User: My target is a bacterial DUF3253 domain-containing protein, possibly just one domain of it, and my binder is an antibody Fv.

Target: MDELLIETAMKAIRDYLRTRPDAADTVEGIHEWWITWPGEAEPLTITRAALERLEAGGELERRRIGKRELWRARREG

Starting design: VH: QVQLVQSGAEVKKPGASVKVSCKAFGYTFIYYSIHWVRQAPGQGLEWVGWIIPETAYTRYAQKFQGRVTMTRDTSISTAYMELSRLRSDDTAVYYCARIRHTGGGYLDSWGQGTMVTVSS VL: DIQMTQSPSSVSASVGDRVTIACQASQYVSDLLNWYQQRPGKAPQLLIYKASSLYSGVPSRFSGSGSGTDFTLTINSLQPEDFATYYCQQLYDQSITFGGGTKLEIK

Modelled complex:
């Protein structure tokens, strides 16, 4: 069950970045603004898991800017 | 049945603060963000900001930054919005609303509104 | 900020008429555009989400269309209970902006 939700969130994040490749936000901002769910609301933990999987797969990186931890598309270099 | 019930009307003097409550029923409070929207008499709708009840994370519209504080008490499924240094143009009905992330996001349930009147 | 402009600001129509309300965004908002109805003295209620999707329980006489910057709400066969103010609302830029509203008056 959670696997399908995590994959849904991953797809939504990829889709968001496809049209907005320079976007970056916190876990909370991504949860609120980047993800579209087909059903009922999902816990923030699903979004966190989706981001961690995308990072592990080399698609995203996280970067500290001040006191905030921001997630964005991984850049070469 | 999802329902948001807000605290009663407030009359305040300029310079004071007001704290509006929004109690949630019929759903798991920590799973949905609460947005606050206000409407001055005879005017349109204006977004104030939002809170994630699970973490207390907030983000406010630029216009309200520095004057608004949003909080919650998860033990009683209640969100709060406090607006400080009130002025007459803060007179409005203040709504809380639950966001649904289905379909790109929308505000599916609204509280009944809280009238805040700021007068000398 | 993305600004939302609604037109007309008010319209009078008869029961049975077809009414069209326009909403224009100052910037691209994809299909992340919602429509709300607000009856006098009441909180807004969702009608249409994602430009064209009808919310549960909303009569089929309501429809939405558009993408990008130009959007339309259409009410077919206007009913007396449709007297209200209608707001469009975008959420493309990690913020919420509402249009100025269109007041629909029944002749």
């Amino acid at each position: 069950m959670d696997e399908l939700l995590i994959e849904t969130a991953m797809k939504a994040i990829r889709d968001y970045l496809r049209t907005r490749p320079d976007a970056a936000d916190t876990v909370e901002g991504i949860h609120e603004w980047w993800i579209t769910w087909p059903g009922e609301a999902e816990p923030l933990t699903i979004t966190r898991a989706a981001l961690e999987r995308l990072e592990a797969g080399g698609e995203l990186e996280r970067r500290r800017i001040g006191k905030r931890e921001l997630w964005r598309a991984r850049r070469e270099g | 049945q999802v329902q948001l019930v807000q605290s009663g009307a407030e009359v305040k003097k300029p310079g004071a603060s007001v704290k509006v409550s929004c109690k949630a029923f019929g759903y798991t409070f920590i799973y949905y963000s609460i947005h606050w929207v206000r409407q001055a008499p005879g005017q349109g709708l204006e977004w104030v900001g939002w809170i994630i009840p699970e973490t207390a994370y907030t983000r406010y519209a630029q216009k309200f930054q520095g004057r608004v504080t949003m909080t919650r008490d998860t033990s009683i499924s209640t969100a709060y919005m406090e607006l400080s240094r009130l002025r007459s143009d803060d007179t409005a009905v203040y709504y809380c609303a639950r966001i649904r992330h289905t379909g790109g996001g929308y505000l599916d349930s609204w509280g009944q509104g809280t009238m805040v009147t700021v007068s000398s | 900020d993305i600004q939302m402009t609604q037109s007309p600001s008010s319209v009078s129509a008869s029961v049975g008429d077809r009414v069209t309300i326009a909403c224009q965004a100052s910037q691209y908002v994809s299909d992340l555009l919602n429509w709300y109805q607000q009856r006098p003295g009441k909180a807004p209620q969702l009608l249409i989400y994602k430009a064209s999707s009808l919310y549960s329980g909303v009569p089929s006489r309501f429809s939405g269309s558009g993408s990008g910057t130009d959007f339309t709400l259409t009410i077919n066969s206007l009913q007396p209970e449709d007297f209200a103010t209608y707001y469009c609302q975008q959420l493309y830029d990690q913020s919420i902006t509402f249009g100025g509203g269109t007041k629909l008056e029944i002749k």

What is the site like?

Model: With each chain numbered sequentially, it includes the target's helical residues Glu28, His31, Glu32 and Trp33, then a loop bearing Trp37 and Glu40. VH covers most of this acidic, aromatic surface, while VL meets target Tyr16, Arg20 and Trp33. All structures and binding outcomes here are computed, not measured.

User: The first mutant has VH His101→Pro and VL Leu91→Trp. The histidine hydrogen-bonds to target Glu32 and rests against Trp37; the leucine grazes target Trp33. Does it hold on as well as before?

Model: Yes, it is predicted to hold even better, and it becomes the working design. The proline keeps the Trp37 contact without the Glu32 bond, and the tryptophan sits against Trp33. A stiffer loop or fuller packing could explain the gain.

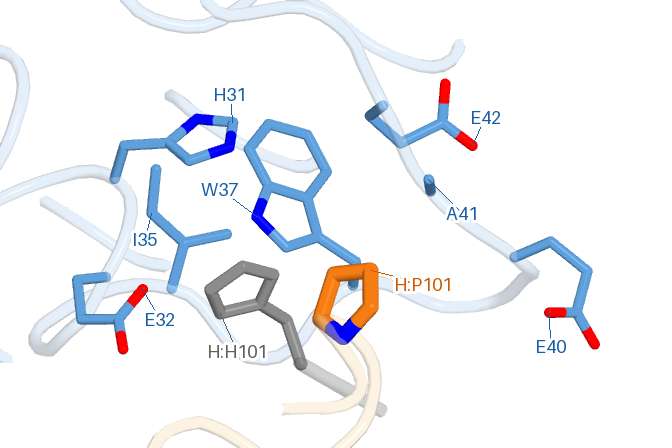
VH His101→Pro is shown near target Glu32 and Trp37, with the old side chain gray, the new one orange and target residues blue. Throughout, dashed lines are the polar contacts of just the one model drawn; the text counts only contacts that most of the models share.

User: VH Ser33 hydrogen-bonds to target Glu32, and VH Trp50 covers target Glu28, Gly29, Glu32 and Trp33. What affinity change is expected from VH Ser33→His with VH Trp50→Phe?

Model: A large predicted decrease. No reliable bound arrangement emerges. Histidine may crowd Glu32, or the smaller phenylalanine may cover too little of the helix.

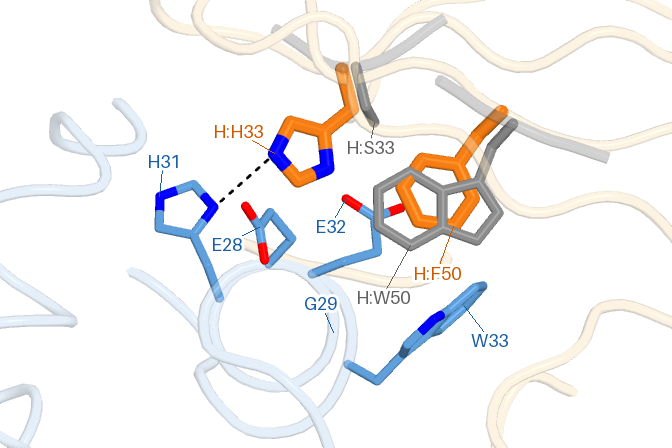
VH Trp50→Phe and Ser33→His are shown with target Glu28, Glu32 and Trp33.

User: VH Tyr32 hydrogen-bonds to target Glu40, and VH Tyr57 to target Thr26 and Arg68. Will the target be bound less tightly after VH Tyr32→Lys and VH Tyr57→Asp?

Model: Yes, far less tightly, by prediction, and the antibody's placement becomes uncertain. Aspartate near target Asp25 and Glu28 could be repelled, though the lysine may also contribute.

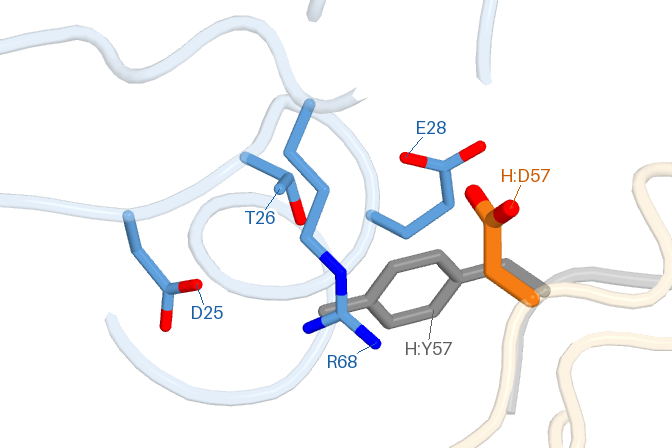
VH Tyr57→Asp is laid onto the earlier design's pose beside target Asp25, Thr26, Glu28 and Arg68.

User: VL Gln94 hydrogen-bonds to target Tyr16 and leans on Trp33. Does VL Gln94→Leu make the binder less effective?

Model: Yes, it is modelled as less effective, so the glutamine stays. Leucine still touches Trp33, but its side chain cannot hydrogen-bond to Tyr16, which is the likely cost. The bond from VH Tyr57 to target Arg68 also disappears.

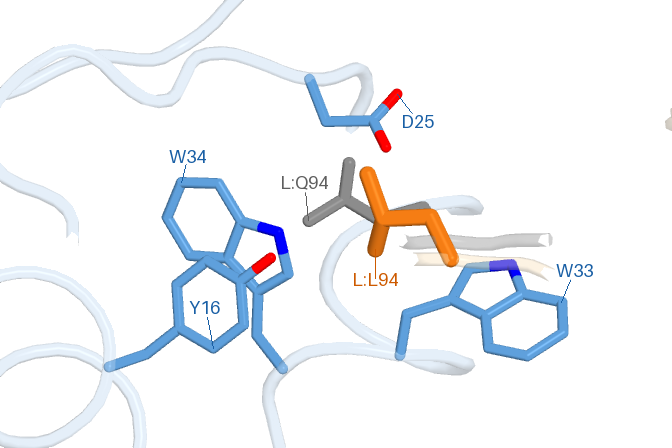
VL Gln94→Leu is shown with target Tyr16 and Trp33.

User: Suppose VL Gln94→Leu comes with VH Tyr32→Arg, replacing the tyrosine that meets target Glu40 and Ala41. Does that mutant hold on as well as the working design?

Model: No, its predicted hold is far weaker, with no dependable complex to inspect. The leucine alone costs less, so the arginine probably adds harm, despite the acidic residue nearby.

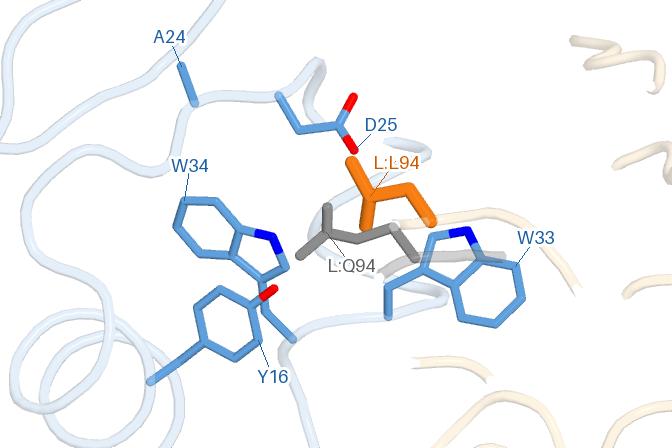
VL Gln94→Leu appears among target Tyr16, Asp25 and Trp33.

User: VH Thr55 hydrogen-bonds to target Glu28. What is the expected affinity change for VH Thr55→Tyr?

Model: A steep computed decrease, leaving the binding geometry unresolved. Both residues have a hydroxyl, but tyrosine carries it much farther out, so it probably cannot make the same short-range bond.

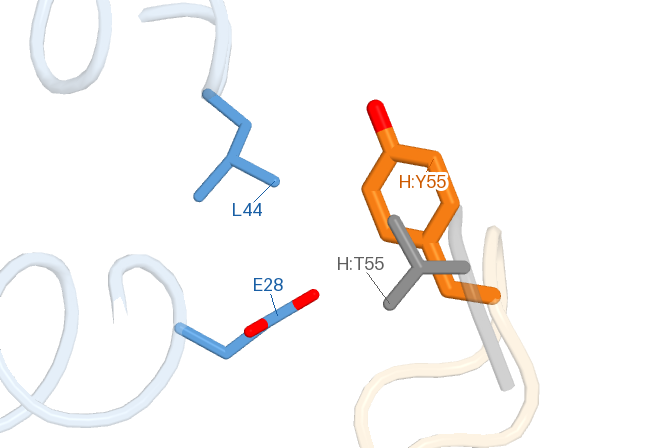
VH Thr55→Tyr is shown with target Glu28 and Leu44.

User: Will binding be looser after VH Ser33→Pro, which replaces the serine bonded to target Glu32?

Model: Yes, it is expected to be much looser, and no trustworthy pose results. Proline has no hydroxyl to offer Glu32 and restricts the backbone. Together with the histidine mutant, this suggests that a small hydrogen-bond donor suits the position.

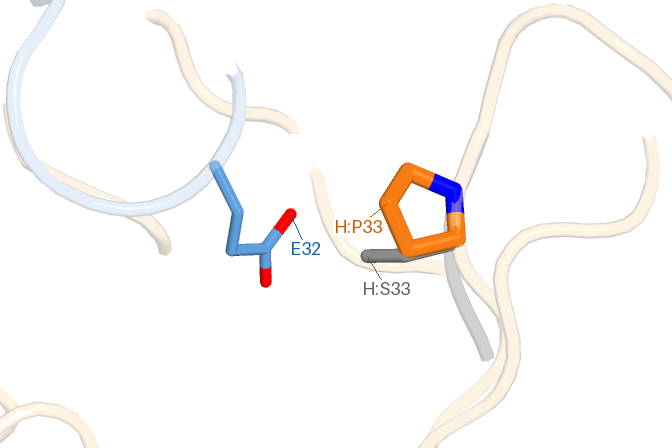
VH Ser33→Pro is shown beside target Glu32.

User: VH Trp50 lies across the target helix, and VH Pro101 against target Trp37. Do VH Trp50→Lys and VH Pro101→Val render the binder less effective?

Model: Yes, far less effective in the prediction, which cannot place the antibody with confidence. Trading a broad ring for a flexible, charged chain plausibly removes important packing, but the valine's share is unknown.

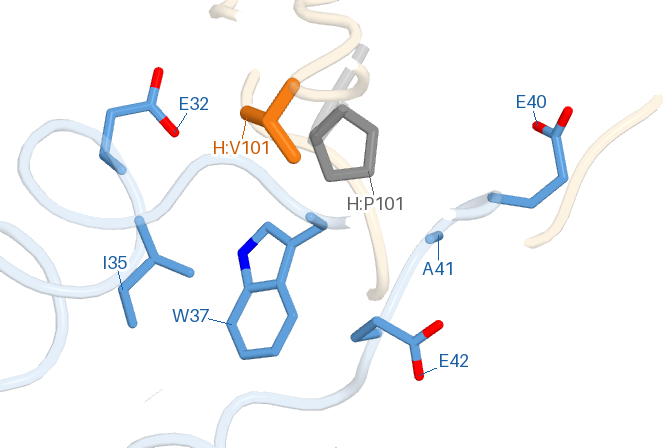
VH Pro101→Val is laid onto the earlier design's pose near target Glu32, Trp37 and Ala41.

User: VL Trp91 rests on target Trp33. Does the VL Trp91→Gly mutant keep its grip?

Model: No, its modelled grip is far poorer, with no well-defined complex. Glycine has no side chain, so it likely leaves a gap beside Trp33 and may loosen the loop. The first mutant remains the working design.

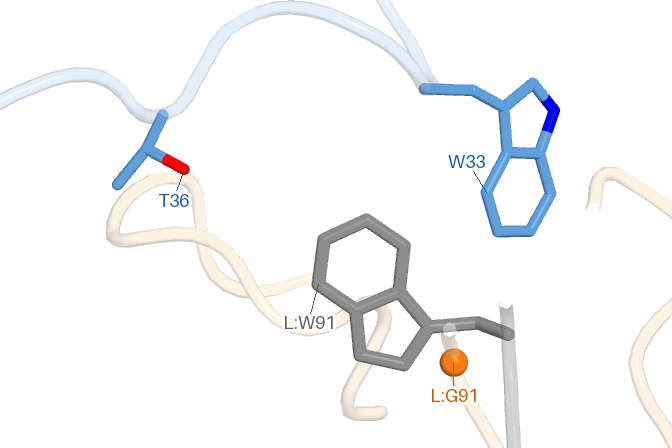
VL Trp91→Gly is shown with target Trp33 and Thr36.

User: VH Ile52 touches target Glu28 and Leu44. How is affinity expected to change with VH Ile52→Met?

Model: An increase is predicted, and the edit joins the working design. Methionine keeps both contacts and also reaches target His31. Its longer side chain probably fills this space better than branched isoleucine.

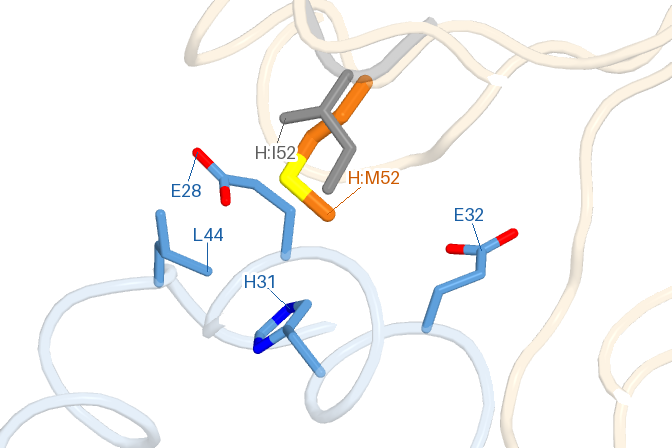
VH Ile52→Met is shown with target Glu28, His31 and Leu44.

User: Alongside that methionine's contacts, VH Ser33 bonds to target Glu32 and VL Tyr92 lies against target Arg20. Will the target be held less tightly after VH Ser33→Arg, VH Met52→His and VL Tyr92→Glu?

Model: Yes, much less tightly, as computed, and the pose is too uncertain to give contacts. Bulky arginine in the serine's place is a reasonable suspect, given the earlier replacements there, but any of the three edits could contribute.

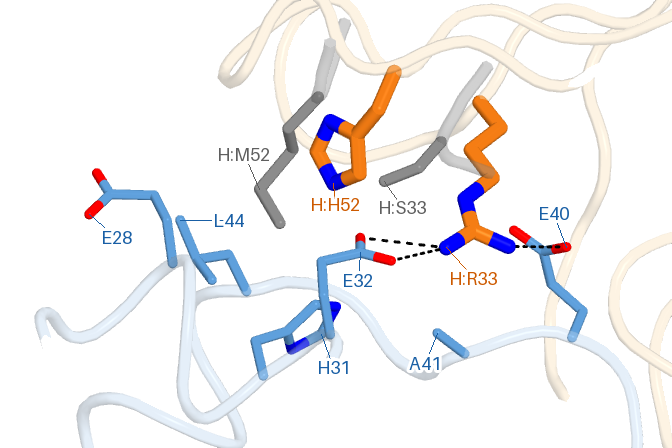
VH Met52→His and Ser33→Arg are shown with target Glu28, His31 and Glu32.

User: VH Pro101 contacts target Trp37, while VH Gly103 only brushes target Thr36 and Trp37. Is the binder less effective with VH Pro101→Leu and VH Gly103→Pro?

Model: Yes, predicted binding is weaker, so neither is kept. The leucine meets target His31, Glu32, Trp37 and Ala41, while the new proline makes only glancing contact. The wider contacts do not explain the decline; moving the proline may strain the loop.

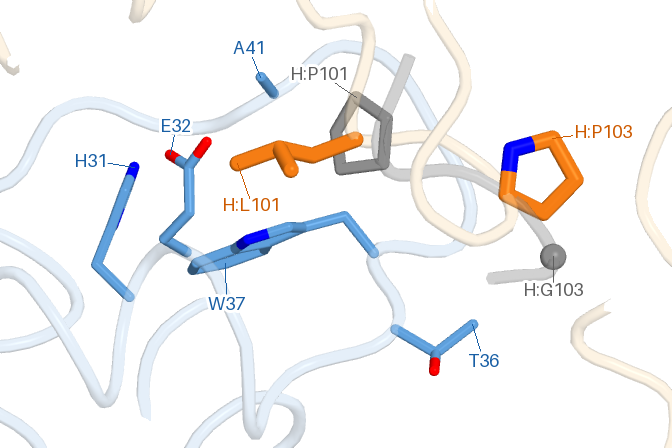
VH Pro101→Leu and Gly103→Pro are shown with target Glu32, Thr36 and Trp37.

User: VH Tyr32 bonds to target Glu40, VL Gln94 bonds to target Tyr16, and VL Ser95 skims target Trp33. Does a mutant with VH Tyr32→Ser, VL Gln94→Gly and VL Ser95→Phe hold on as well?

Model: No, it is predicted to hold less well. The glycine's backbone hydrogen-bonds to Trp33, but neither the new serine nor the phenylalanine makes lasting contact. Losing the Tyr16 bond may matter again, although the edits cannot be separated here.

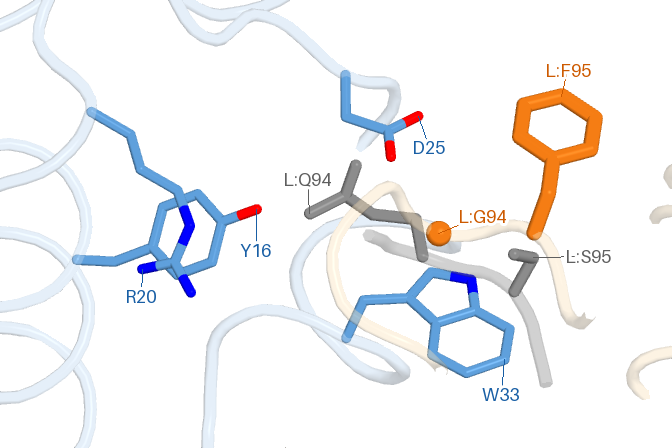
VL Gln94→Gly and Ser95→Phe are shown with target Tyr16, Arg20 and Trp33.

User: VH Ile99 sits against target Glu32. What affinity change is expected for VH Ile99→Phe?

Model: A computed increase, so the working design takes it on. Phenylalanine touches both Glu32 and target Trp33, and aromatic packing is a likely benefit. Nearby, VH Trp50 gains contact with target Gly29 and VH Glu54 with target Leu44, while VH Met52 loses target His31.

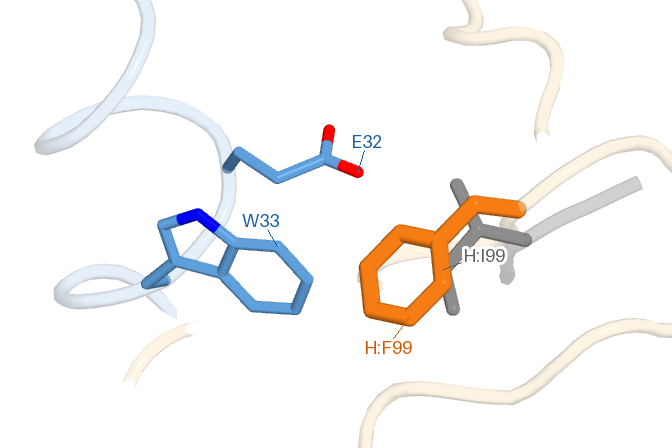
VH Ile99→Phe is shown with target Glu32 and Trp33.

User: VH His35 hydrogen-bonds to target Glu32 and touches Trp33. Will the target be bound less tightly after VH His35→Tyr?

Model: Yes, far less tightly in the model. Tyrosine still touches Trp33 but loses the Glu32 bond, and VH Trp50 loses contact with target Gly29 and Trp33. The larger ring seems to disturb its neighbour as well as removing a polar anchor.

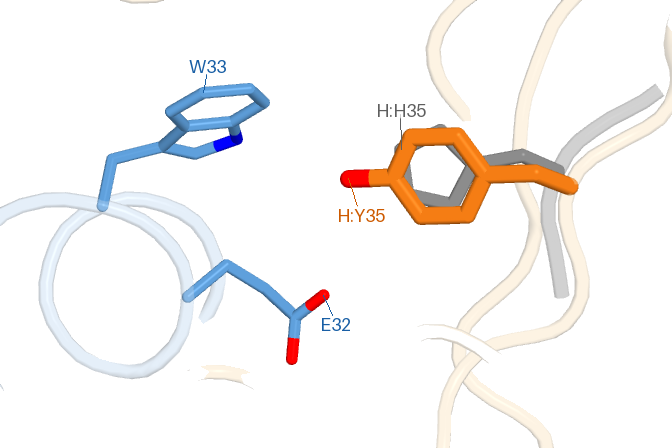
VH His35→Tyr is shown beside target Glu32 and Trp33.

User: VH Tyr32 bonds to target Glu40 and the Ala41 backbone, VH Met52 touches target Glu28 and Leu44, and VL Trp91 meets target Trp33. Do VH Tyr32→Ser, VH Met52→Tyr and VL Trp91→Leu make the binder less effective?

Model: No, it is predicted to be more effective, and all three enter the working design. The new tyrosine spans target Glu28, His31 and Leu44, the leucine keeps Trp33, and the serine hardly reaches Ala41. New hydrogen bonds link VH Thr102 to the target's Trp37 backbone and the VH Gly104 backbone to target Thr36. Broader helix coverage or a better-seated loop may help, but no single edit can take the credit.

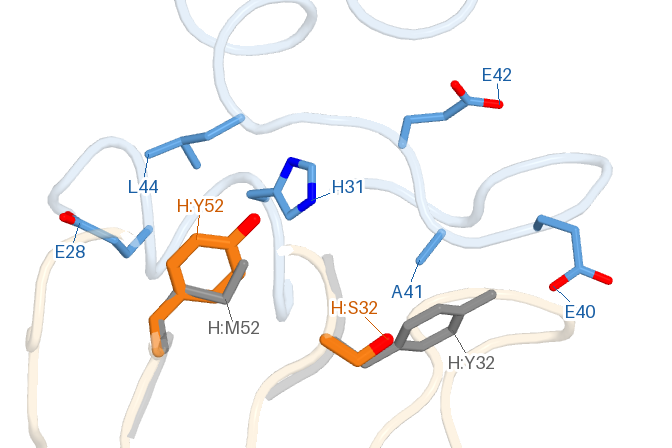
VH Met52→Tyr and Tyr32→Ser are shown with target Glu28, His31, Ala41 and Leu44.

User: Which design comes out best overall?

Model: That last mutant, whose predicted binding is far better than the start's, with a confidently modelled interface. It carries VH Tyr32→Ser, Ile52→Tyr, Ile99→Phe and His101→Pro, while VL is back to its starting sequence.

Final design: VH: QVQLVQSGAEVKKPGASVKVSCKAFGYTFIYSSIHWVRQAPGQGLEWVGWIYPETAYTRYAQKFQGRVTMTRDTSISTAYMELSRLRSDDTAVYYCARFRPTGGGYLDSWGQGTMVTVSS VL: DIQMTQSPSSVSASVGDRVTIACQASQYVSDLLNWYQQRPGKAPQLLIYKASSLYSGVPSRFSGSGSGTDFTLTINSLQPEDFATYYCQQLYDQSITFGGGTKLEIK

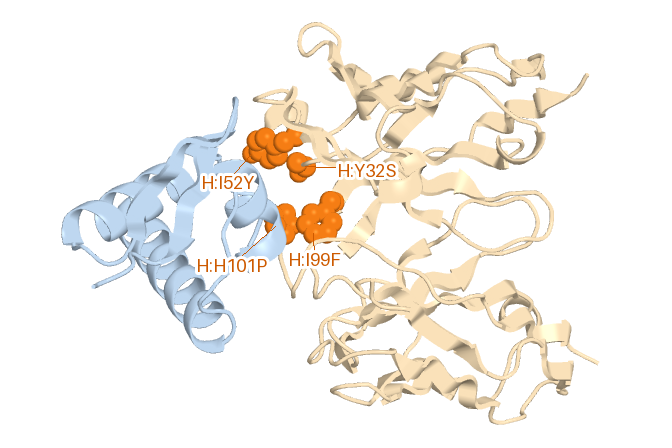
The whole final complex shows the target in pale blue, the binder in pale orange and side chains that differ from the start as orange spheres.

User: What does this target want from a binder?

Model: The predictions favor compact hydrogen-bond donors facing its helical glutamates: VH Ser33 and His35 for target Glu32, and VH Thr55 for target Glu28. Around these they favor aromatic cover from VH Trp50, Tyr52, Tyr57 and Phe99, with VH Pro101 against target Trp37. In VL, they favor leucine or tryptophan at position 91 against target Trp33, and Gln94 bonding to target Tyr16. VH Arg59 and Arg100 form salt bridges with target Asp25 and Glu40, though no mutant tests them.

The predictions argue against putting bulk or proline in place of those compact donors, stripping the side chain from VL position 91, or giving up the bond to target Tyr16. Every mutant that adds a charged residue also fares much worse, though always alongside other edits, so an acidic site alone is little reason to add lysine or arginine.